The target is the flagellar protein FliT from Motiliproteus.

Target sequence: MTSTQIDLNGLISEVDQALRLGQELIEALETVKTEDELLPVLERRQQQLMSLPLERLQGVVLPSALTDKLSKLWQQDGQITDLAIQQRRAVSQAIKTFRKGQSGVKTYQNISQQSR

Starting minibinder sequence: MEEEEEDEPATLEEMKELREEMREKYKKAFRKGKEKIKEAKEAPDSGLAEIFIVLDYVYKRLKPSRLFLDAIIDWINGRPLPRRAVFREALERQ

Here is the predicted structure of the unmutated complex.
Amino acid sequence: MTSTQIDLNGLISEVDQALRLGQELIEALETVKTEDELLPVLERRQQQLMSLPLERLQGVVLPSALTDKLSKLWQQDGQITDLAIQQRRAVSQAIKTFRKGQSGVKTYQNISQQSR
Amino acid sequence: MEEEEEDEPATLEEMKELREEMREKYKKAFRKGKEKIKEAKEAPDSGLAEIFIVLDYVYKRLKPSRLFLDAIIDWINGRPLPRRAVFREALERQ
């Protein structure tokens, strides 16, 4: 009674912060930002997830406000994972295409370097 | 009981310990990842190689947290936490 509502509001705020960092990570992945911008956001989000004291809620009736946000966090994590897989796959294919083009005539790479 | 730990669900205290171990592995993996990115910048095709190494690092760091999120959702729905061996195997493979 004395601290339960305070703990829940604090936990909801921590989940909201994880959701905000997750949205920043999605944007960074979509814009293909450099490691100087991408890795700090990843680190902060992963640290925020690791600090969630969810084990303390054992035996507590969980309000829908918290369970809804945890479900959104889980869904967002799936979106981030899918995006990372897609981006990694696309870069791998680009590397493979680039290496094949080194032995042949290069059309797009020569155009970009000869744009003068 | 004491010899069949791999068949028993993790406790909340074990989950806390595994989360702390993941934090330590994350710090080491981050330092190693920065070193690999630095080496990739010296390669002739450094732009694509650097981007791949960064994305590979991001992808690998998401897997352990996904496991913990899955476990928390299942636990909230009344299911037991995964076995300790499942968490440890996932952390070691990353």

All structures and binding effects here are computed estimates, and none has been tested experimentally.

What do p.Asp45Pro in the binder's loop and p.Phe52Ala, p.Leu55Ile and p.Val58Pro in its second helix do? The mutant comes out far behind in the prediction, so the starting design remains the template. No reliable bound structure emerges. Alanine lacks the ring that lay against target Arg88, Ser92 and Ile95, and Pro58 may distort the helix, but neither cause is isolated.

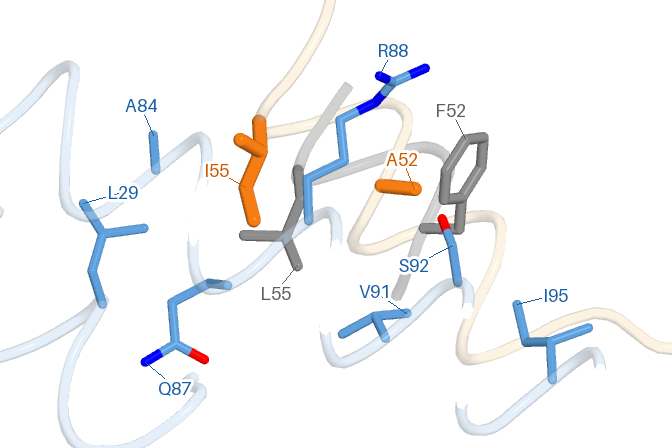
Binder p.Leu55Ile and p.Phe52Ala near target Arg88, Val91 and Ile95, with old side chains gray, new ones orange and target residues blue. In every panel, a dashed line is a polar contact in that particular model; the discussion ignores those that don't recur across predictions.

How do p.Ile51Gln, p.Phe52Tyr, p.Val54Leu and p.Ile73Gln fare in the second helix? Computed binding goes up, and this mutant becomes the template. Gln51 loses target Val32, while Tyr52 keeps the old ring's contacts. The longer Leu54 adds target Leu39, and Gln73 hydrogen-bonds to target Ser71 and the Leu70 backbone, which isoleucine's side chain cannot do. Either gain could contribute.

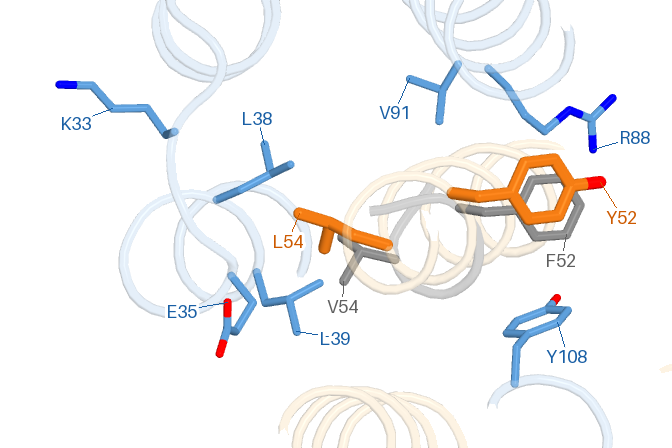
Binder p.Phe52Tyr and p.Val54Leu near target Leu38, Leu39 and Arg88.

What about p.Lys36Arg in the first helix and p.Arg66Lys in the second? Computed binding holds level, and the template stays. Binder position 36 has no lasting contact either way. Lys66 gives up arginine's salt bridge to target Asp77 and hydrogen bond to the Trp74 backbone, suggesting that these are dispensable here.

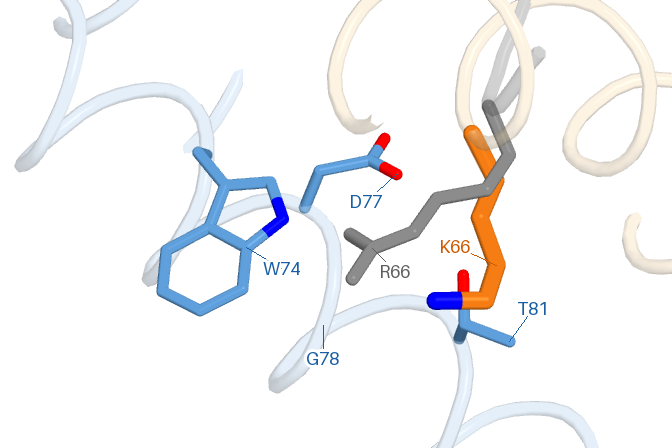
Binder p.Arg66Lys near target Trp74 and Asp77.

Do p.Asp45Tyr in the loop and p.Ala49Ile in the second helix change anything? The mutant ties with the template in the prediction and is not kept. Tyr45 trades a salt bridge with target Arg99 for contact with Phe98 and Gln102, perhaps an even exchange. Ile49, like alanine, only grazes target Ile95.

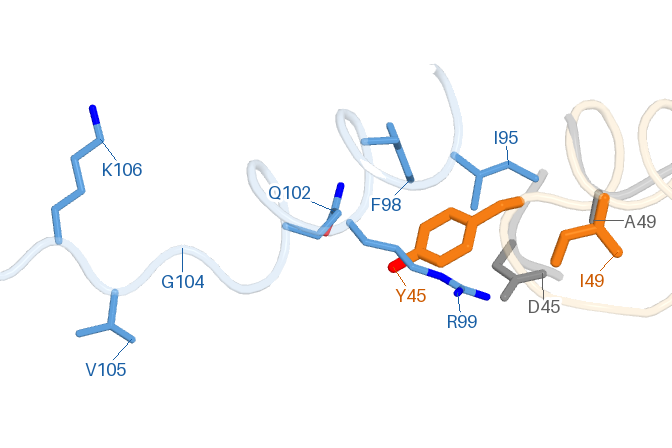
Binder p.Asp45Tyr and p.Ala49Ile near target Ile95, Phe98 and Arg99.

What follows from p.Ile37Leu in the first helix, with p.Leu55Met, p.Arg61Pro and p.Ile72Ala in the second? This mutant is expected to be a weaker binder and is dropped. Leu37 adds target Asp36, and Met55 loses Gln87. Pro61 forfeits target Leu42 and a backbone hydrogen bond to Gln46, while the small Ala72 no longer reaches Leu57 or Leu70. Helix strain and lost packing are plausible causes.

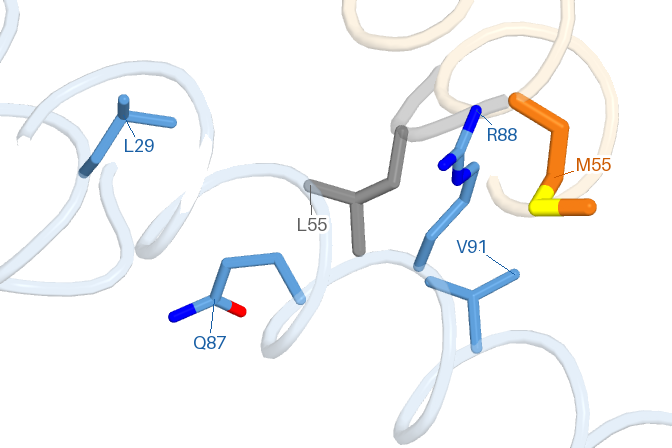
Binder p.Leu55Met near target Gln87, Arg88 and Val91.

How does the binder take p.Met22Val in the first helix, plus p.Tyr52Glu, p.Tyr59Val and p.Ile72Met in the second? Computed binding goes down, leaving the template in place. Val22 loses target Met50, Val59 exchanges Thr81 for Ala84, and Met72 loses Leu57 and Leu70. Glu52 hydrogen-bonds to target Ser92 but leaves Arg88, which may prefer a ring's flat face.

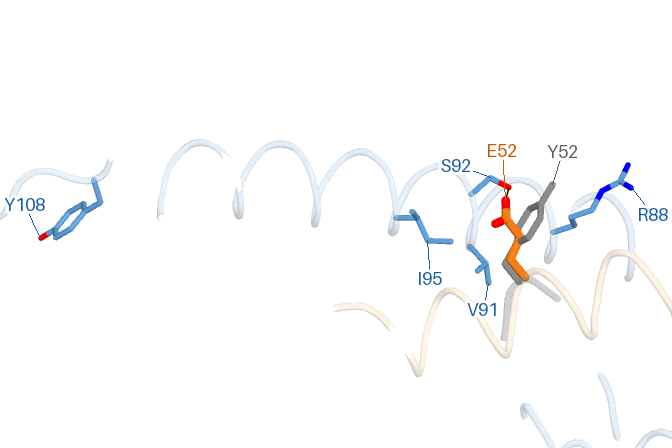
Binder p.Tyr52Glu near target Arg88, Ser92 and Ile95.

What happens with p.Arg19Trp in the first helix and p.Trp75Phe in the second? The mutant comes out ahead in the prediction and is the new template. Arg19 bonded to target Glu55 and the backbone of Met50 and Leu52. Trp19 instead lies against target Leu49 and Met50, while binder Lys16 picks up the Leu52 bond, so hydrophobic packing may be gained cheaply. The smaller Phe75 keeps target Gln58, and its share of the gain is unclear.

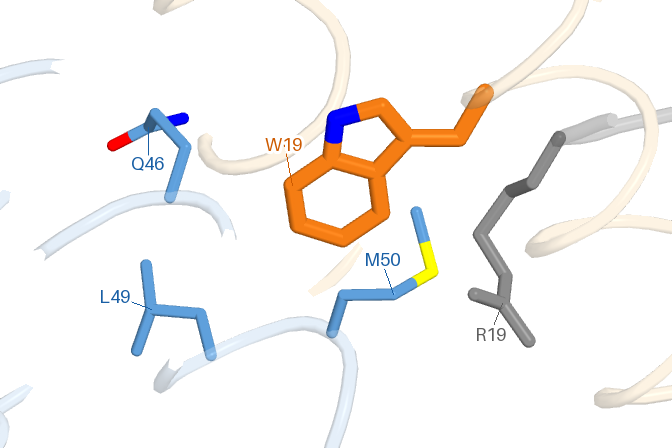
Binder p.Arg19Trp near target Gln46, Leu49 and Met50, with the old binder superimposed on the new pose.

Where do p.Glu20Asp in the first helix, p.Gln51Phe and p.Leu55Ile in the second, and p.Gly78Ala in the following loop lead? Computed binding falls, and the template stands. Phe51 adds target Val32, Ile55 adds Ala84, and Ala78 stays clear of the target. However, the shorter Asp20 scarcely reaches target Met50, and binder Lys16 loses its bonds to target Leu52 and Glu55, which may outweigh the added packing.

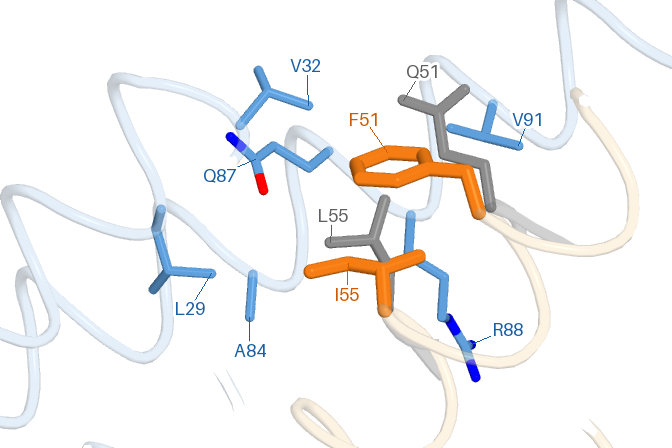
Binder p.Leu55Ile and p.Gln51Phe near target Val32, Ala84 and Val91.

What is the effect of p.Ala49Phe and p.Ser65Gln in the second helix? A weaker binder is expected, so neither is kept. Phe49 still only brushes target Ile95. Ser65 hydrogen-bonded to target Gln46 and Asp77, whereas Gln65 merely rests against Gln46 and Leu49, perhaps being too long to make those bonds.

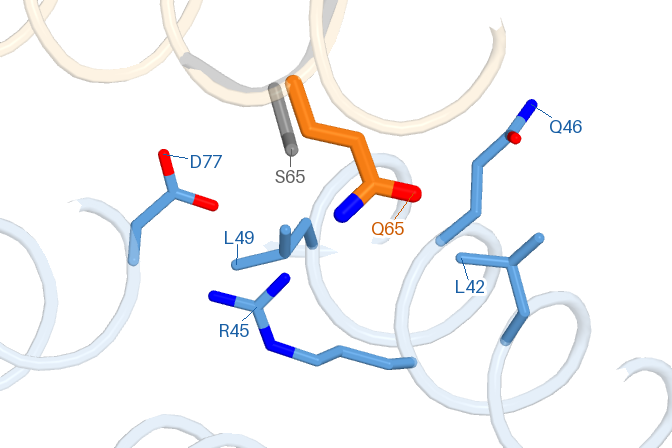
Binder p.Ser65Gln near target Gln46, Leu49 and Asp77.

And p.Arg66Gln with p.Leu69Gln, in the same helix? The pair comes out behind in the prediction and is discarded. Gln66 loses the salt bridge to target Asp77, though Lys66 did so without cost. That casts suspicion on the polar Gln69, which gains a backbone hydrogen bond with target Trp74 but loses hydrophobic contact with Leu73.

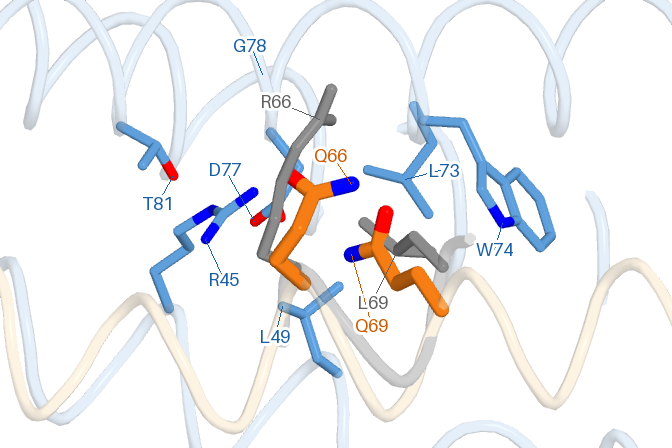
Binder p.Leu69Gln and p.Arg66Gln near target Leu73, Trp74 and Asp77.

How do p.Lys16Arg and p.Glu20Met in the first helix combine with p.Tyr57Thr and p.Tyr59Phe in the second? Computed binding is about the same, as is little surprise, and the template is retained. Arg16 repeats lysine's bonds, Met20 still meets target Met50, and Phe59 keeps Thr81, Ile85 and Arg88, suggesting that the hydroxyl is unnecessary. Thr57 loosens contact with target Leu39 at no evident cost.

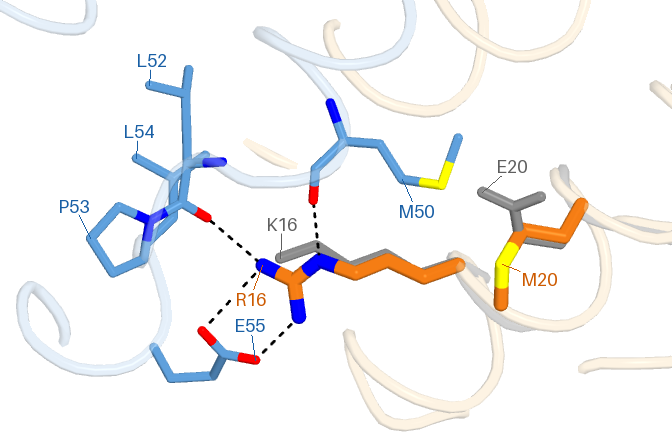
Binder p.Lys16Arg and p.Glu20Met near target Met50, Leu52 and Glu55.

What comes of p.Leu12Phe, p.Glu20Arg and p.Arg23Gln in the first helix, with p.Leu55Met in the second? This mutant is expected to be a stronger binder and takes over as the template. The larger Phe12 adds target Gln58 to Leu54 and Glu55. Arg20 and Met55 keep their predecessors' contacts, and Gln23 loses a salt bridge to target Glu43. Phe12 may help, but the contacts do not settle the cause.

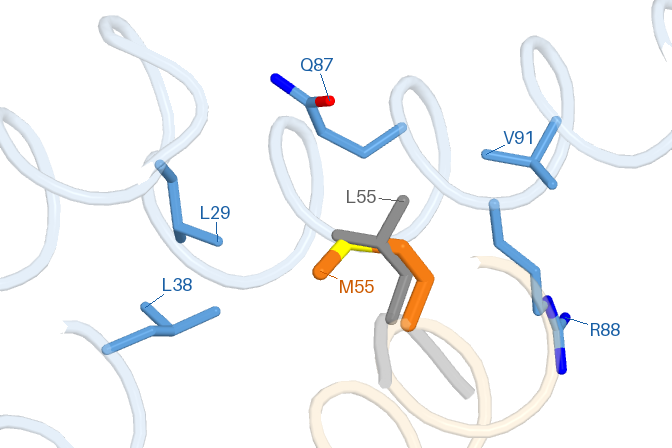
Binder p.Leu55Met near target Gln87 and Arg88.

Do p.Ala43Asn in the loop and p.Ile72Val in the second helix matter? The prediction shows a draw, so the template stays. Binder position 43 makes no stable contact. Val72 retains target Leu54 and Leu70, whereas alanine and methionine lost Leu70, hinting that a branched side chain fits here.

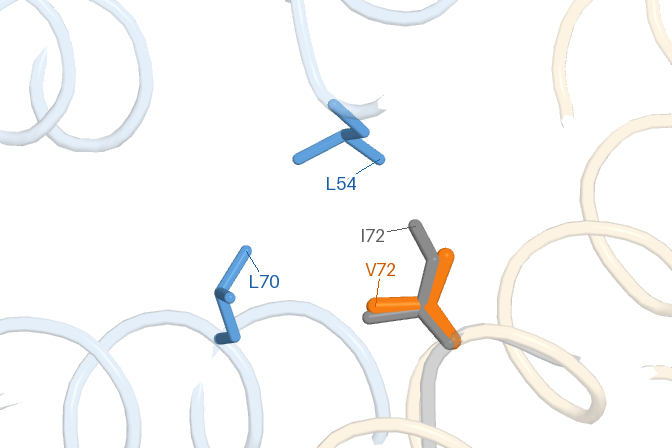
Binder p.Ile72Val near target Leu54 and Leu70.

What do p.Lys16Arg and p.Arg20Ala in the first helix do alongside p.Leu54Val and p.Phe75Pro in the second? Computed binding goes down, and the mutant is set aside. Arg16 again preserves lysine's bonds, but Ala20 hardly meets target Met50, Val54 loses Leu38 and Leu39, and Pro75 loses Leu57 and Leu62. Thinner hydrophobic packing is a likely explanation.

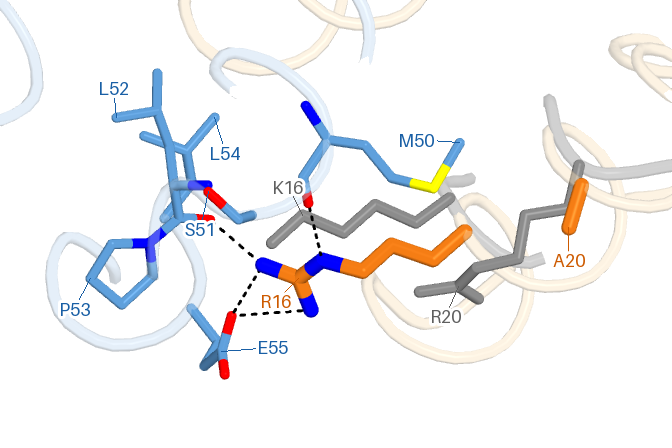
Binder p.Lys16Arg and p.Arg20Ala near target Met50 and Glu55.

How about p.Pro44Asp in the loop, with p.Val58Gln, p.Leu69Gln and p.Gln73Lys in the second helix? The mutant lands far behind in the prediction, and the template holds. Asp44 loses target Phe98, and Lys73 loses the hydrogen bonds to Leu70 and Ser71. Gln69 keeps leucine's neighbors, while Gln58 sits among target Leu29, Leu38 and Leu42. Burying polar amides against leucines is probably costly.

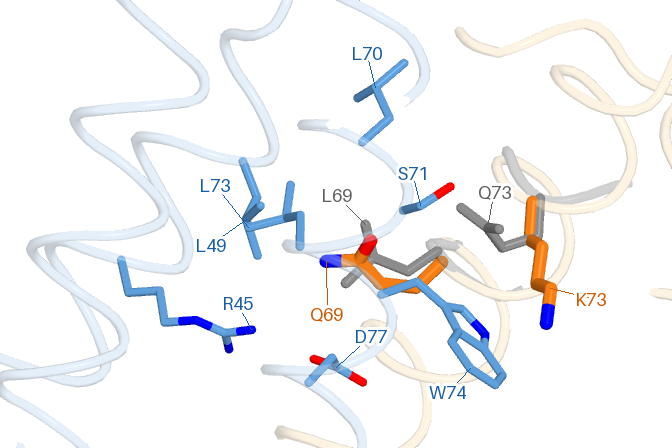
Binder p.Leu69Gln and p.Gln73Lys near target Ser71, Leu73 and Trp74.

What do p.Met55Ile and p.Gln73Glu bring to the second helix? Computed binding is essentially unchanged, and neither is adopted. Ile55 adds target Ala84, while Glu73 keeps the hydrogen bond to Ser71 but loses the one to Leu70. This tolerance suggests that Ile55 was not the main problem in earlier mutants.

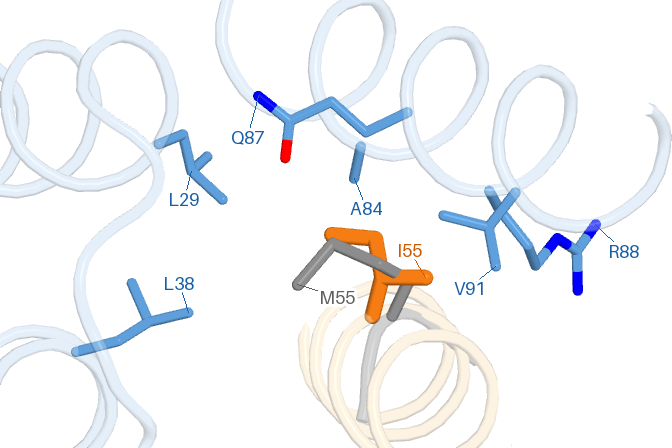
Binder p.Met55Ile near target Ala84, Gln87 and Arg88.

The best design is therefore the template that introduced Phe12. It carries p.Leu12Phe, p.Arg19Trp, p.Glu20Arg, p.Arg23Gln, p.Ile51Gln, p.Phe52Tyr, p.Val54Leu, p.Leu55Met, p.Ile73Gln and p.Trp75Phe, and comes out far ahead of the start in the prediction, with a confidently modeled interface.

Final sequence: MEEEEEDEPATFEEMKELWREMQEKYKKAFRKGKEKIKEAKEAPDSGLAEQYILMDYVYKRLKPSRLFLDAIQDFINGRPLPRRAVFREALERQ

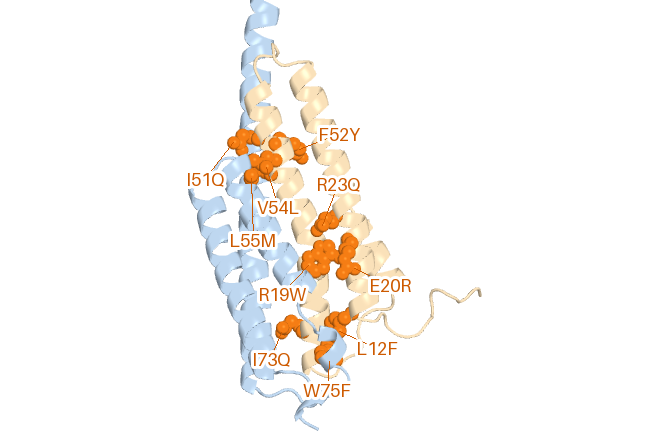
The final complex, with the target pale blue, the binder pale orange and side chains that differ from the start as orange spheres.

What does FliT want from a binder? Although mutations were never tested singly, the predictions favor a hydrophobic second helix: Leu54 and Val58 against target Leu38, Leu69 against Leu73 and Trp74, and isoleucine or valine at 72 against Leu54 and Leu70. They favor aromatic rings at binder positions 52 and 59 beside target Arg88, at 19 beside Leu49 and Met50, and at 12 and 75 beside Gln58.

The favored polar residues are lysine or arginine at binder position 16 for target Glu55, serine at 65 for Gln46, and glutamine or glutamate at 73 for Ser71. Binder position 55 accepts several hydrophobic side chains. The predictions argue against proline in the second helix, glutamine at 58, 65 or 69, and side chains too small to reach the target's hydrophobic patches.